The target is the YokE-like PH domain-containing protein from Bacillota.

Target sequence: MTFYEQMVPLLSNLLEIGETLKAPIYGTLLQKKRNYTFGYLGLSENAILVSLLQGDSKKLKGTNRIPFSSIQKTKVRKSLFPLQYILQIYLTDGDMIKFRISKKVYGFATQEENLDIFLNKMKTYT

Starting design, a 66-residue minibinder: ESIEELAKEASKYATKEQLEKVLKAMAKSPEYKGYSREDLVFDLIIQVNGLFGPEEAKKVKKILEQ

Predicted structure:
Amino acid sequence: MTFYEQMVPLLSNLLEIGETLKAPIYGTLLQKKRNYTFGYLGLSENAILVSLLQGDSKKLKGTNRIPFSSIQKTKVRKSLFPLQYILQIYLTDGDMIKFRISKKVYGFATQEENLDIFLNKMKTYT
Amino acid sequence: ESIEELAKEASKYATKEQLEKVLKAMAKSPEYKGYSREDLVFDLIIQVNGLFGPEEAKKVKKILEQ
């Protein structure tokens, strides 16, 4: 199974009964002090689904399910870097999660289309 | 955009000389004002990872740490 072929299975494991996976994308969680974790993001009817990968990129480091009800607001902006977006998700508990997501990903042809769907959903929480 | 073209060239050639040219171009960008070289290298690695995946990002990191 290639690096991007595992995206759908890993995200689908986070679905609840009756949910479907939408808009799977590859992206990078930005962390403090020059730390980062790459992984997969997706949408269900009720949540953002996050699967984070370990340093060998084939082992799951962790998962997160962010219910839309826990989102206070989001900010989406383009980076000066080519084809990249910065997504900031502000949670009702005061935490903020920041992703950098490329519009195009070599080897994953549907990234751009899925990112458009993903970001349009995020913009509804302003 | 010149930064996009530089990132594409870096992934295509993957040489230290080309990567240093990309870092110099990044350093001239207003968005990177005040960045150390270490910060620029980190950000380039994330950009390559986002565009080309973790294997290419690892190659860039190794070349720049030589």

Every structure described here is a computer model, and every verdict on binding is a computed prediction rather than a laboratory measurement.

The first round makes two mutations, L6E + G50I. L6 sits on the binder's first helix and G50 on its third. The model does not settle on a placement for the starting design, so neither residue has a known partner on the target. The pair is predicted to be advantageous, and it becomes the working design. In the new model, I50's backbone hydrogen-bonds with the backbone of the target's Y106, while E6 has no lasting contact with the target. Isoleucine also offers a greasy side chain where glycine has none, which may help, but the round cannot separate the two changes.

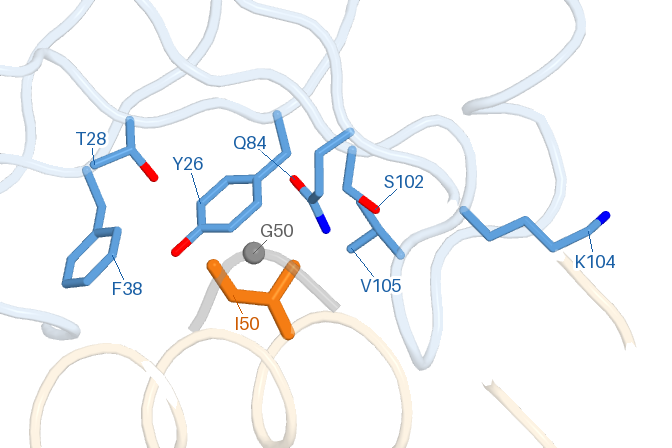
Close-up of G50I, with the old residue in gray, the new one in orange and target residues including Y26, F38, K104 and V105 in blue. Each close-up shows one of several predicted models, with close polar atoms joined by dashes; the discussion ignores those that don't recur across predictions.

The second round tries F42K + D43S + Q47E, all on helix 3. In the working design, F42 rests against the target's R34 and Y36. D43 hydrogen-bonds to Y36 and forms a salt bridge with R100, and Q47 lies against F81 and R100 while hydrogen-bonding to Q84. The triple change is predicted to diminish binding, so the working design stays as it is. The model no longer finds a dependable placement, leaving no new contacts to read. One likely factor is that serine has no charge with which to answer R100.

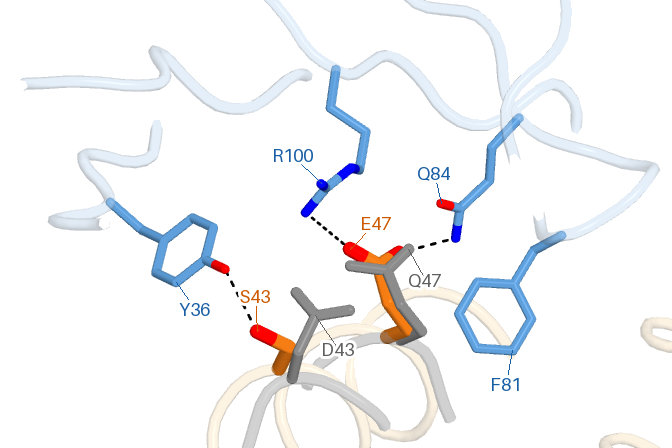
Close-up of D43S and Q47E beside the target's Y36, F81, Q84 and R100.

Next comes A7F + D39E. A7, on helix 1, touches the target's P82, and D39, on helix 3, forms a salt bridge with R34. Together the mutations are predicted to be helpful, and they are carried forward. F7 now reaches F81 as well as P82, and E39 pairs with both K33 and R34. Nearby, I3 gains contact with L80 and F81, while E4 gives up a salt bridge with K104 and moves against P82. Glutamate keeps aspartate's negative charge on a longer side chain, which probably helps it meet both basic residues.

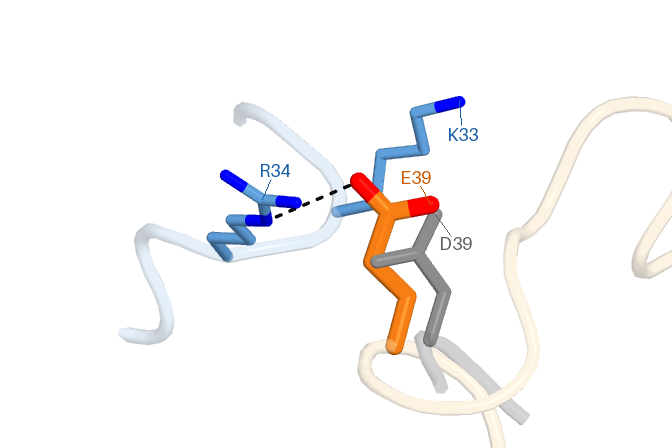
Close-up of D39E next to the target's K33 and R34.

G34A + I50Y follows. G34, in a loop, uses its backbone to hydrogen-bond to the target's K33, and I50 makes the backbone pairing with Y106. The modelled interaction gets much weaker, and the mutations are dropped. The binder has no reliable position in this model, so the contacts cannot say which change matters more.

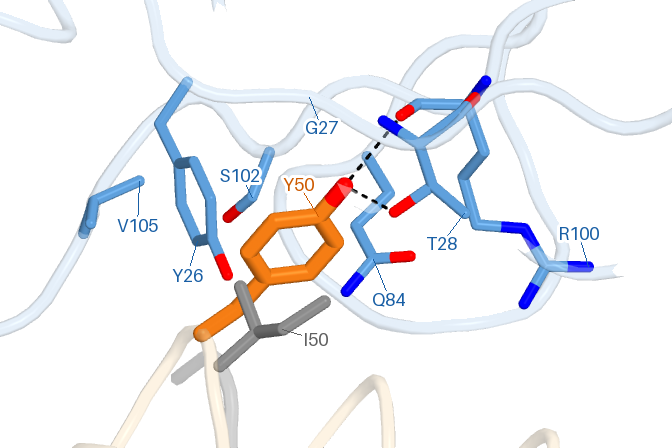
Close-up of I50Y among the target's Y26, T28, Q84, S102 and V105.

The following round is F7H + E31R. F7 covers the target's F81 and P82. E31, in a loop, hydrogen-bonds to S79 and to the backbone of L80, and also rests on L80. This pair is predicted to be harmful, and the working design is kept. H7 holds on to P82 only, and R31 shifts to I86, close to R100. I3 loses L80 and F81, and Y32 loses F81, although I50 picks up Y26. Two positive charges near each other, R31 and the target's R100, plausibly contribute to the drop.

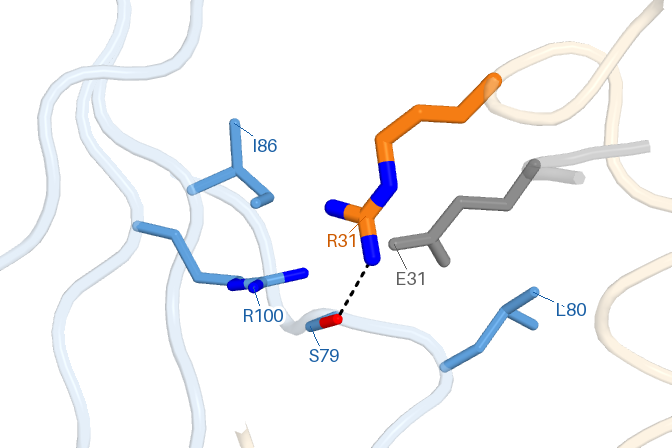
Close-up of E31R near the target's S79, L80, I86 and R100.

F7M + G53A returns to position 7 and adds a loop residue, G53, which has only a slight contact with the target's Y106. The combination is predicted to be strongly damaging and is not kept. Yet M7 still touches F81 and P82, A53 sits more fully against Y106, and E31 gains contact with S79. The contacts don't account for so large a loss.

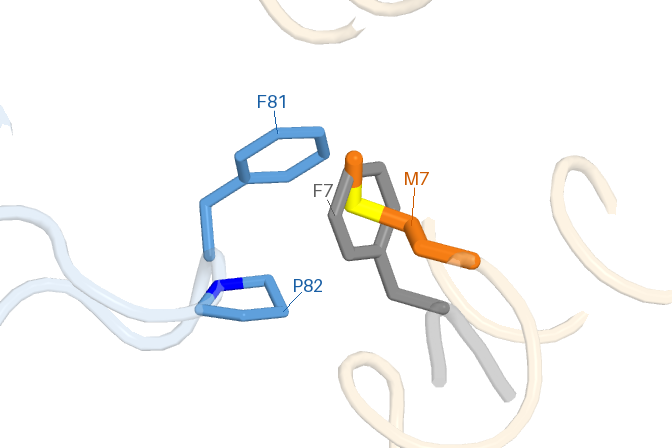
Close-up of F7M against the target's F81 and P82.

E39Y + I50N changes two helix 3 positions. E39 holds its salt bridges with the target's K33 and R34, and I50 its backbone bond with Y106. Binding is predicted to fall sharply, so both mutations are set aside. The model gives no trustworthy placement. Tyrosine has no negative charge to offer K33 and R34, which may be part of the problem.

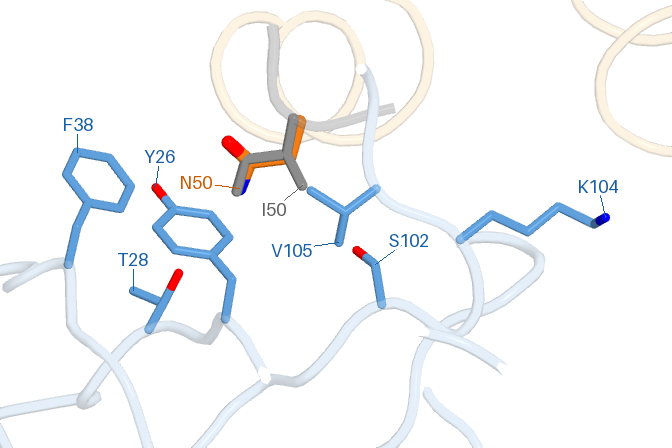
Close-up of I50N with the target's Y26, T28, F38, S102 and V105.

In the round that tests E39K + L51A, the first mutation replaces the same acidic partner of K33 and R34, and the second trims L51, a helix 3 residue that lies on the target's L83. The pair is predicted to be severely harmful, and the working design is unchanged. K39 still leans on R34, but its salt bridges are gone, and A51 has only faint contacts around L83 and K104. Elsewhere S29 meets L80, and E31 forms a salt bridge with R77. Placing a positive lysine beside two positive target residues is a likely cost.

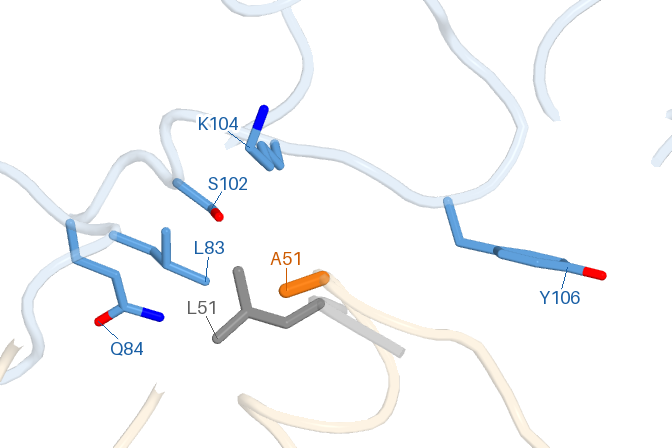
Close-up of L51A near the target's L83, Q84, S102, K104 and Y106.

M26N + E39R comes next. M26, on helix 2, rests on the target's F81, and E39 again pairs with K33 and R34. The modelled interaction becomes far weaker, and neither mutation is retained. No settled pose comes out of the model. As with lysine, arginine puts like charge next to K33 and R34, a probable contributor, though the loss of M26 may matter too.

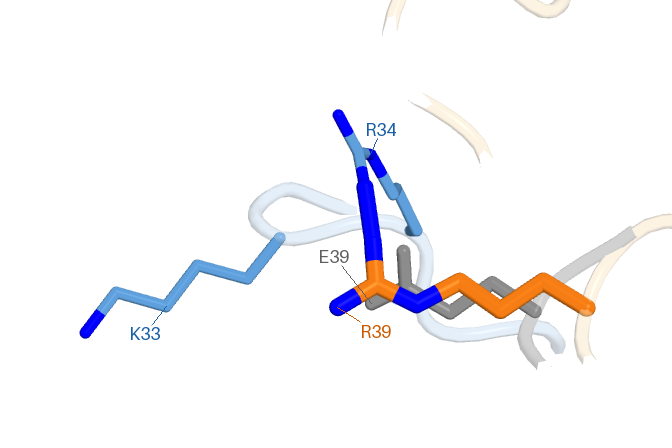
Close-up of E39R facing the target's K33 and R34.

Y35T + G53M changes two loop residues. Y35 sits against the target's K33, and G53 only grazes Y106. The round is predicted to be heavily damaging, and the working design stands. The binder's position is uncertain in the result. Threonine lacks tyrosine's broad ring, so weaker contact at K33 is one possible reason, but G53M could be equally responsible.

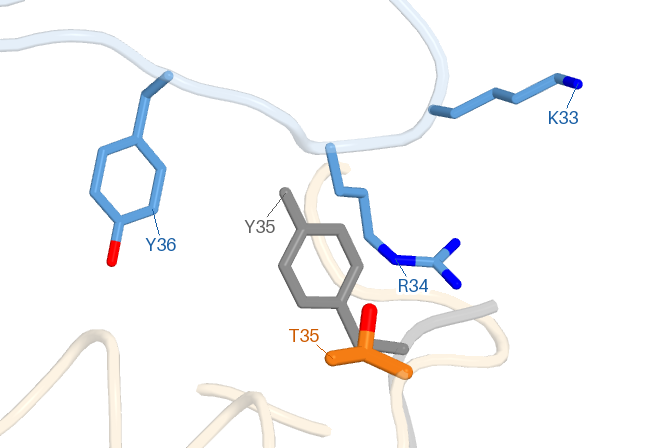
Close-up of Y35T beside the target's K33, R34 and Y36.

Then Q47E + L51F. Q47 touches the target's F81 and R100 and hydrogen-bonds to Q84, while L51 covers L83. Binding is predicted to diminish greatly, and the round is rejected. The model cannot place this variant with confidence. A negative charge near R100 might have been expected to help, so simple charge matching does not explain the result.

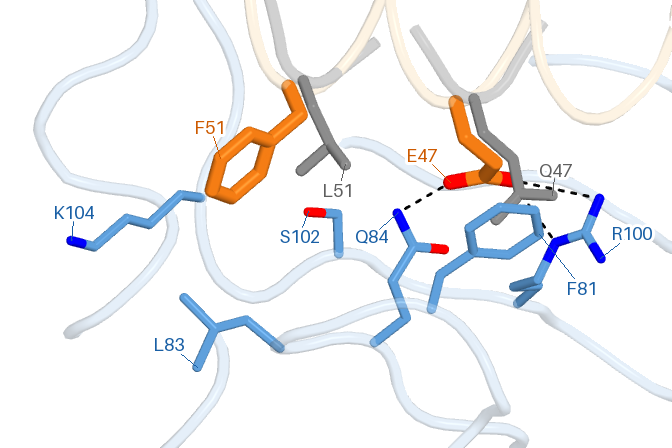
Close-up of Q47E and L51F around the target's F81, L83, Q84, R100 and K104.

I3F + I46V + L51Y touches helix 1 once and helix 3 twice. I3 rests on the target's L80 and F81, I46 on Y36 and F38, and L51 on L83. The trio is predicted to boost binding by a wide margin and becomes the working design. F3 keeps both of I3's partners, and V46 keeps F38 but not Y36. Y51 moves onto F81 and P82, with hydrogen bonds to the backbone of P82 and to Q84 and S102. Tyrosine's polar hydroxyl, absent from leucine, alanine and phenylalanine, is the likeliest source of those new bonds, though the gain belongs to all three mutations together.

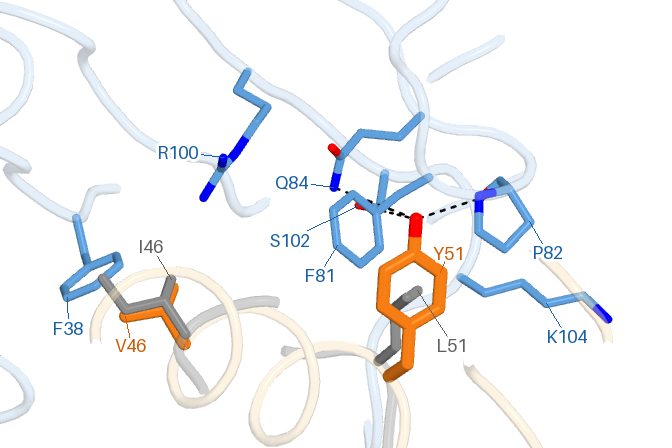
Close-up of I46V and L51Y with the target's F38, F81, P82, Q84 and S102.

Against this design, the next round sets Y32V + G53M. Y32, in a loop, lies on the target's L80 and F81, and G53 still has only a light touch on Y106. The change is predicted to be very harmful, so the working design is retained. Its pose is not dependable. Valine is smaller than tyrosine and has no aromatic ring, which may leave L80 and F81 less well covered.

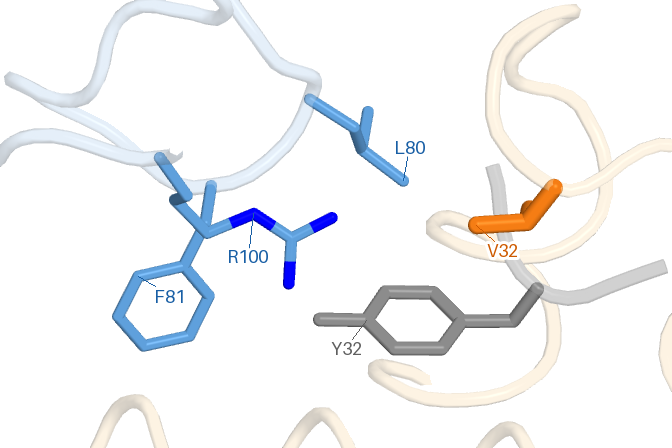
Close-up of Y32V by the target's L80, F81 and R100.

D43G + Q47L alters two neighbors on helix 3. D43 hydrogen-bonds to the target's Y36 and forms a salt bridge with R100, and Q47 rests on F81 and hydrogen-bonds to Q84. The modelled interaction weakens dramatically, and both mutations are discarded. No firm placement remains. Glycine has no side chain to meet Y36 or R100, a plausible reason for at least part of the loss.

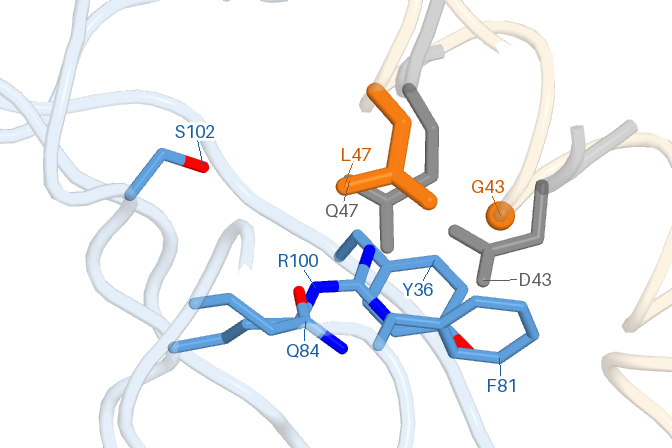
Close-up of D43G and Q47L near the target's Y36, F81, Q84 and R100.

E6Y + D43A + V46I is the next set. E6 has no steady partner on the target, D43 serves Y36 and R100 as before, and V46 sits on F38. The trio is predicted to be strongly damaging and goes no further. Y6 finds no steady partner either. I46 touches both Y36 and F38, and A43 hardly reaches Y36. E31 turns to a salt bridge with R100 and F42 meets Y36, but Y35 loses its hydrogen bond to Y36, L44 its contact with F81, and Y51 its bond to S102. Alanine's lack of charge at position 43 is the simplest suspect.

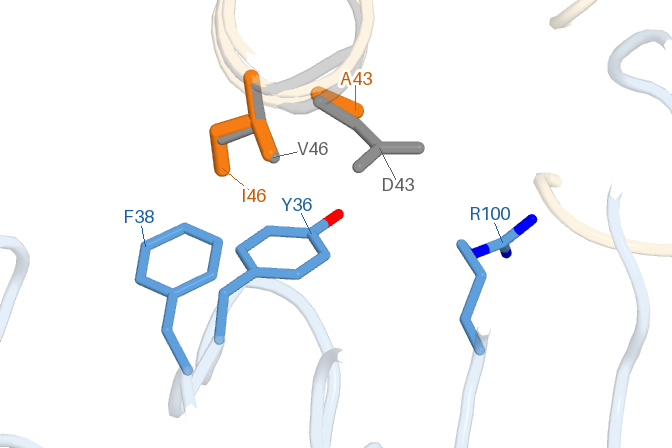
Close-up of D43A and V46I beside the target's Y36, F38 and R100.

E31F + E39D + G53F spans two loop positions and helix 3. E31 touches the target's S79 and hydrogen-bonds to the backbone of L80, E39 has a salt bridge with R34, and G53 brushes Y106. Together they are predicted to be profoundly harmful, and the working design holds. The model offers no sure pose. Phenylalanine's side chain cannot form E31's hydrogen bond, which may contribute.

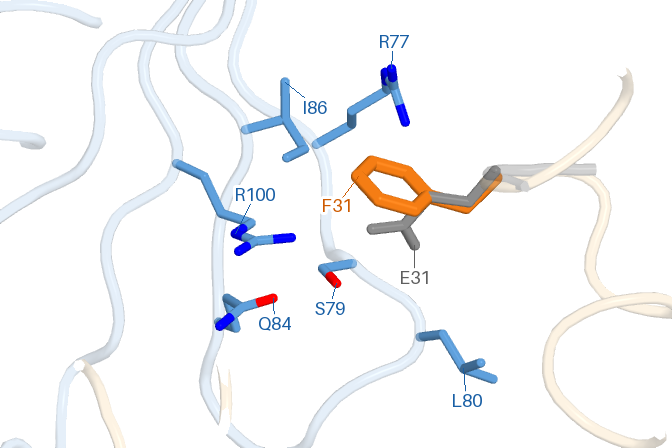
Close-up of E31F, laid onto the earlier design's pose, near the target's S79, L80, I86 and R100.

F42L + D43S revisits helix 3. F42 makes slight contact with the target's Y36, and D43 keeps its bonds to Y36 and R100. The pair is predicted to be damaging, though less drastically than many others, and is not adopted. L42 sits more firmly on Y36 and I50 reaches F38, while S43 has no lasting partner. E31 and Y32 now engage R100, but Y35 drops its bond to Y36 and L44 leaves F81. Those replacements apparently don't make up for the missing charge at position 43.

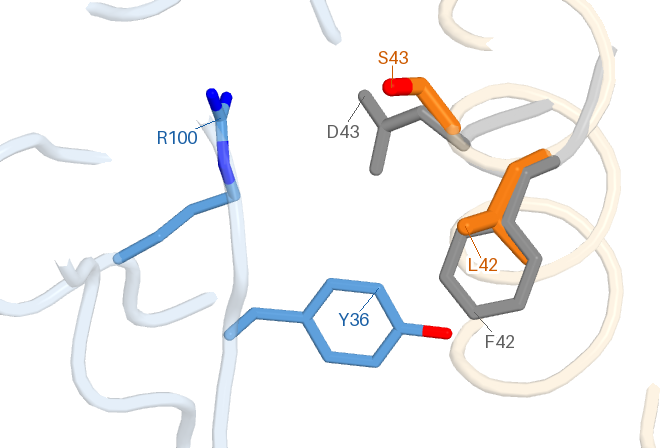
Close-up of F42L and D43S with the target's Y36 and R100.

With E39D + D43W, the round shortens the acid that pairs with the target's R34 and replaces the one that binds Y36 and R100. Binding is predicted to drop steeply, and the mutations are left out. W43 lies against Y36, and D39 has only a weak touch on R34. E31 and Y32 again turn to R100, and F42 meets Y36, while Y35 loses its bond to Y36 and Y51 its bond to S102. Tryptophan supplies an aromatic surface but no negative charge for R100, a likely shortfall.

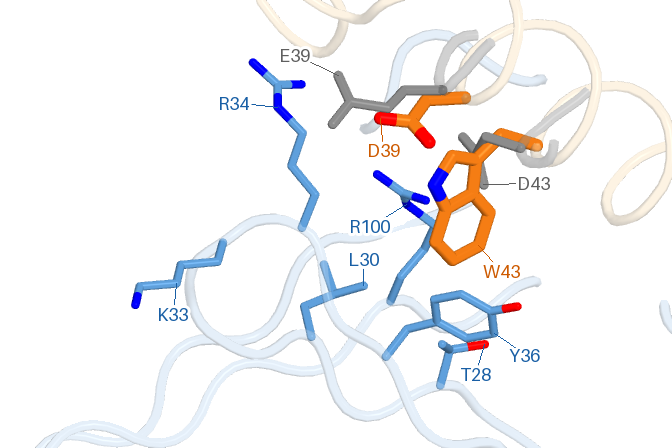
Close-up of E39D and D43W around the target's K33, R34, Y36 and R100.

D43T + I50E tests position 43 again, along with I50, which rests on the target's V105 and shares a backbone bond with Y106. The result is predicted to be greatly detrimental, and the working design remains. T43 keeps the hydrogen bond to Y36 but not the salt bridge with R100. E50 retains the backbone bond and adds contacts with Y26, S102 and Q84, yet Y51 loses its bonds to Q84 and S102. The uncharged threonine again leaves R100 without its partner, which may outweigh the additions.

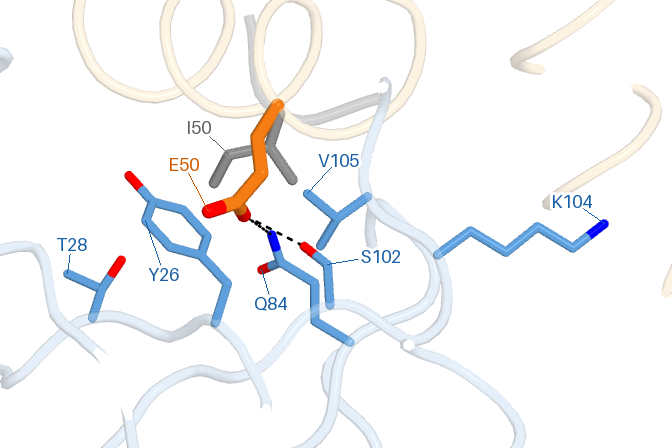
Close-up of I50E among the target's Y26, T28, Q84, S102 and V105.

The best design overall is therefore the one that gained I3F + I46V + L51Y on top of L6E + G50I and A7F + D39E: ESFEEEFKEASKYATKEQLEKVLKAMAKSPEYKGYSREELVFDLIVQVNIYFGPEEAKKVKKILEQ

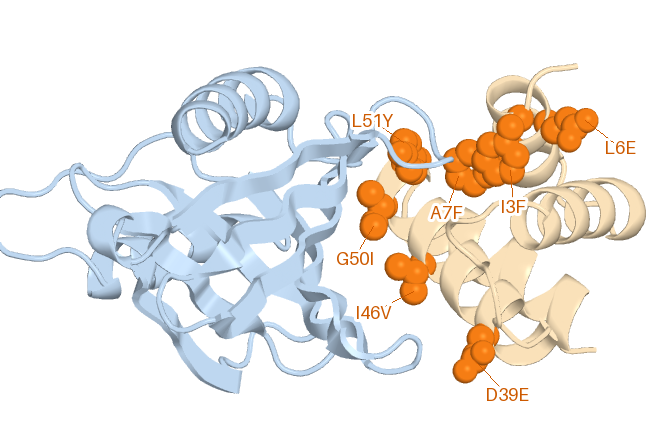
The whole modelled complex, with the target in pale blue, the binder in pale orange and the side chains that differ from the start as orange spheres.

What does this target want from a binder? The predictions favor a greasy, largely aromatic patch over the target's L80, F81 and P82, built from F3, F7, M26 and Y32. Histidine or methionine at 7, asparagine at 26 and valine at 32 all appear in weakened rounds. Beside that patch, E31 hydrogen-bonds to the backbone of L80, and neither arginine nor phenylalanine proves a good substitute.

The target's basic residues call for acids. Glutamate at 39 suits R34, while tyrosine, lysine, arginine and the shorter aspartate all fare worse in their combinations. Aspartate at 43 serves both Y36 and R100, and serine, glycine, alanine, tryptophan and threonine each come with a predicted loss. Along the same helix, the predictions favor glutamine at 47, isoleucine at 50 and tyrosine at 51, where a ring and a hydroxyl together reach F81, P82, Q84 and S102.

The things to avoid are positive charge near K33, R34 or R100, loss of the acid at 43, and larger residues at G53, which never appear in a favorable round. Extra contacts are no guarantee either, since several weakened variants gain some. Every round changes at least two residues, so these are patterns across combinations, not proven effects of single mutations.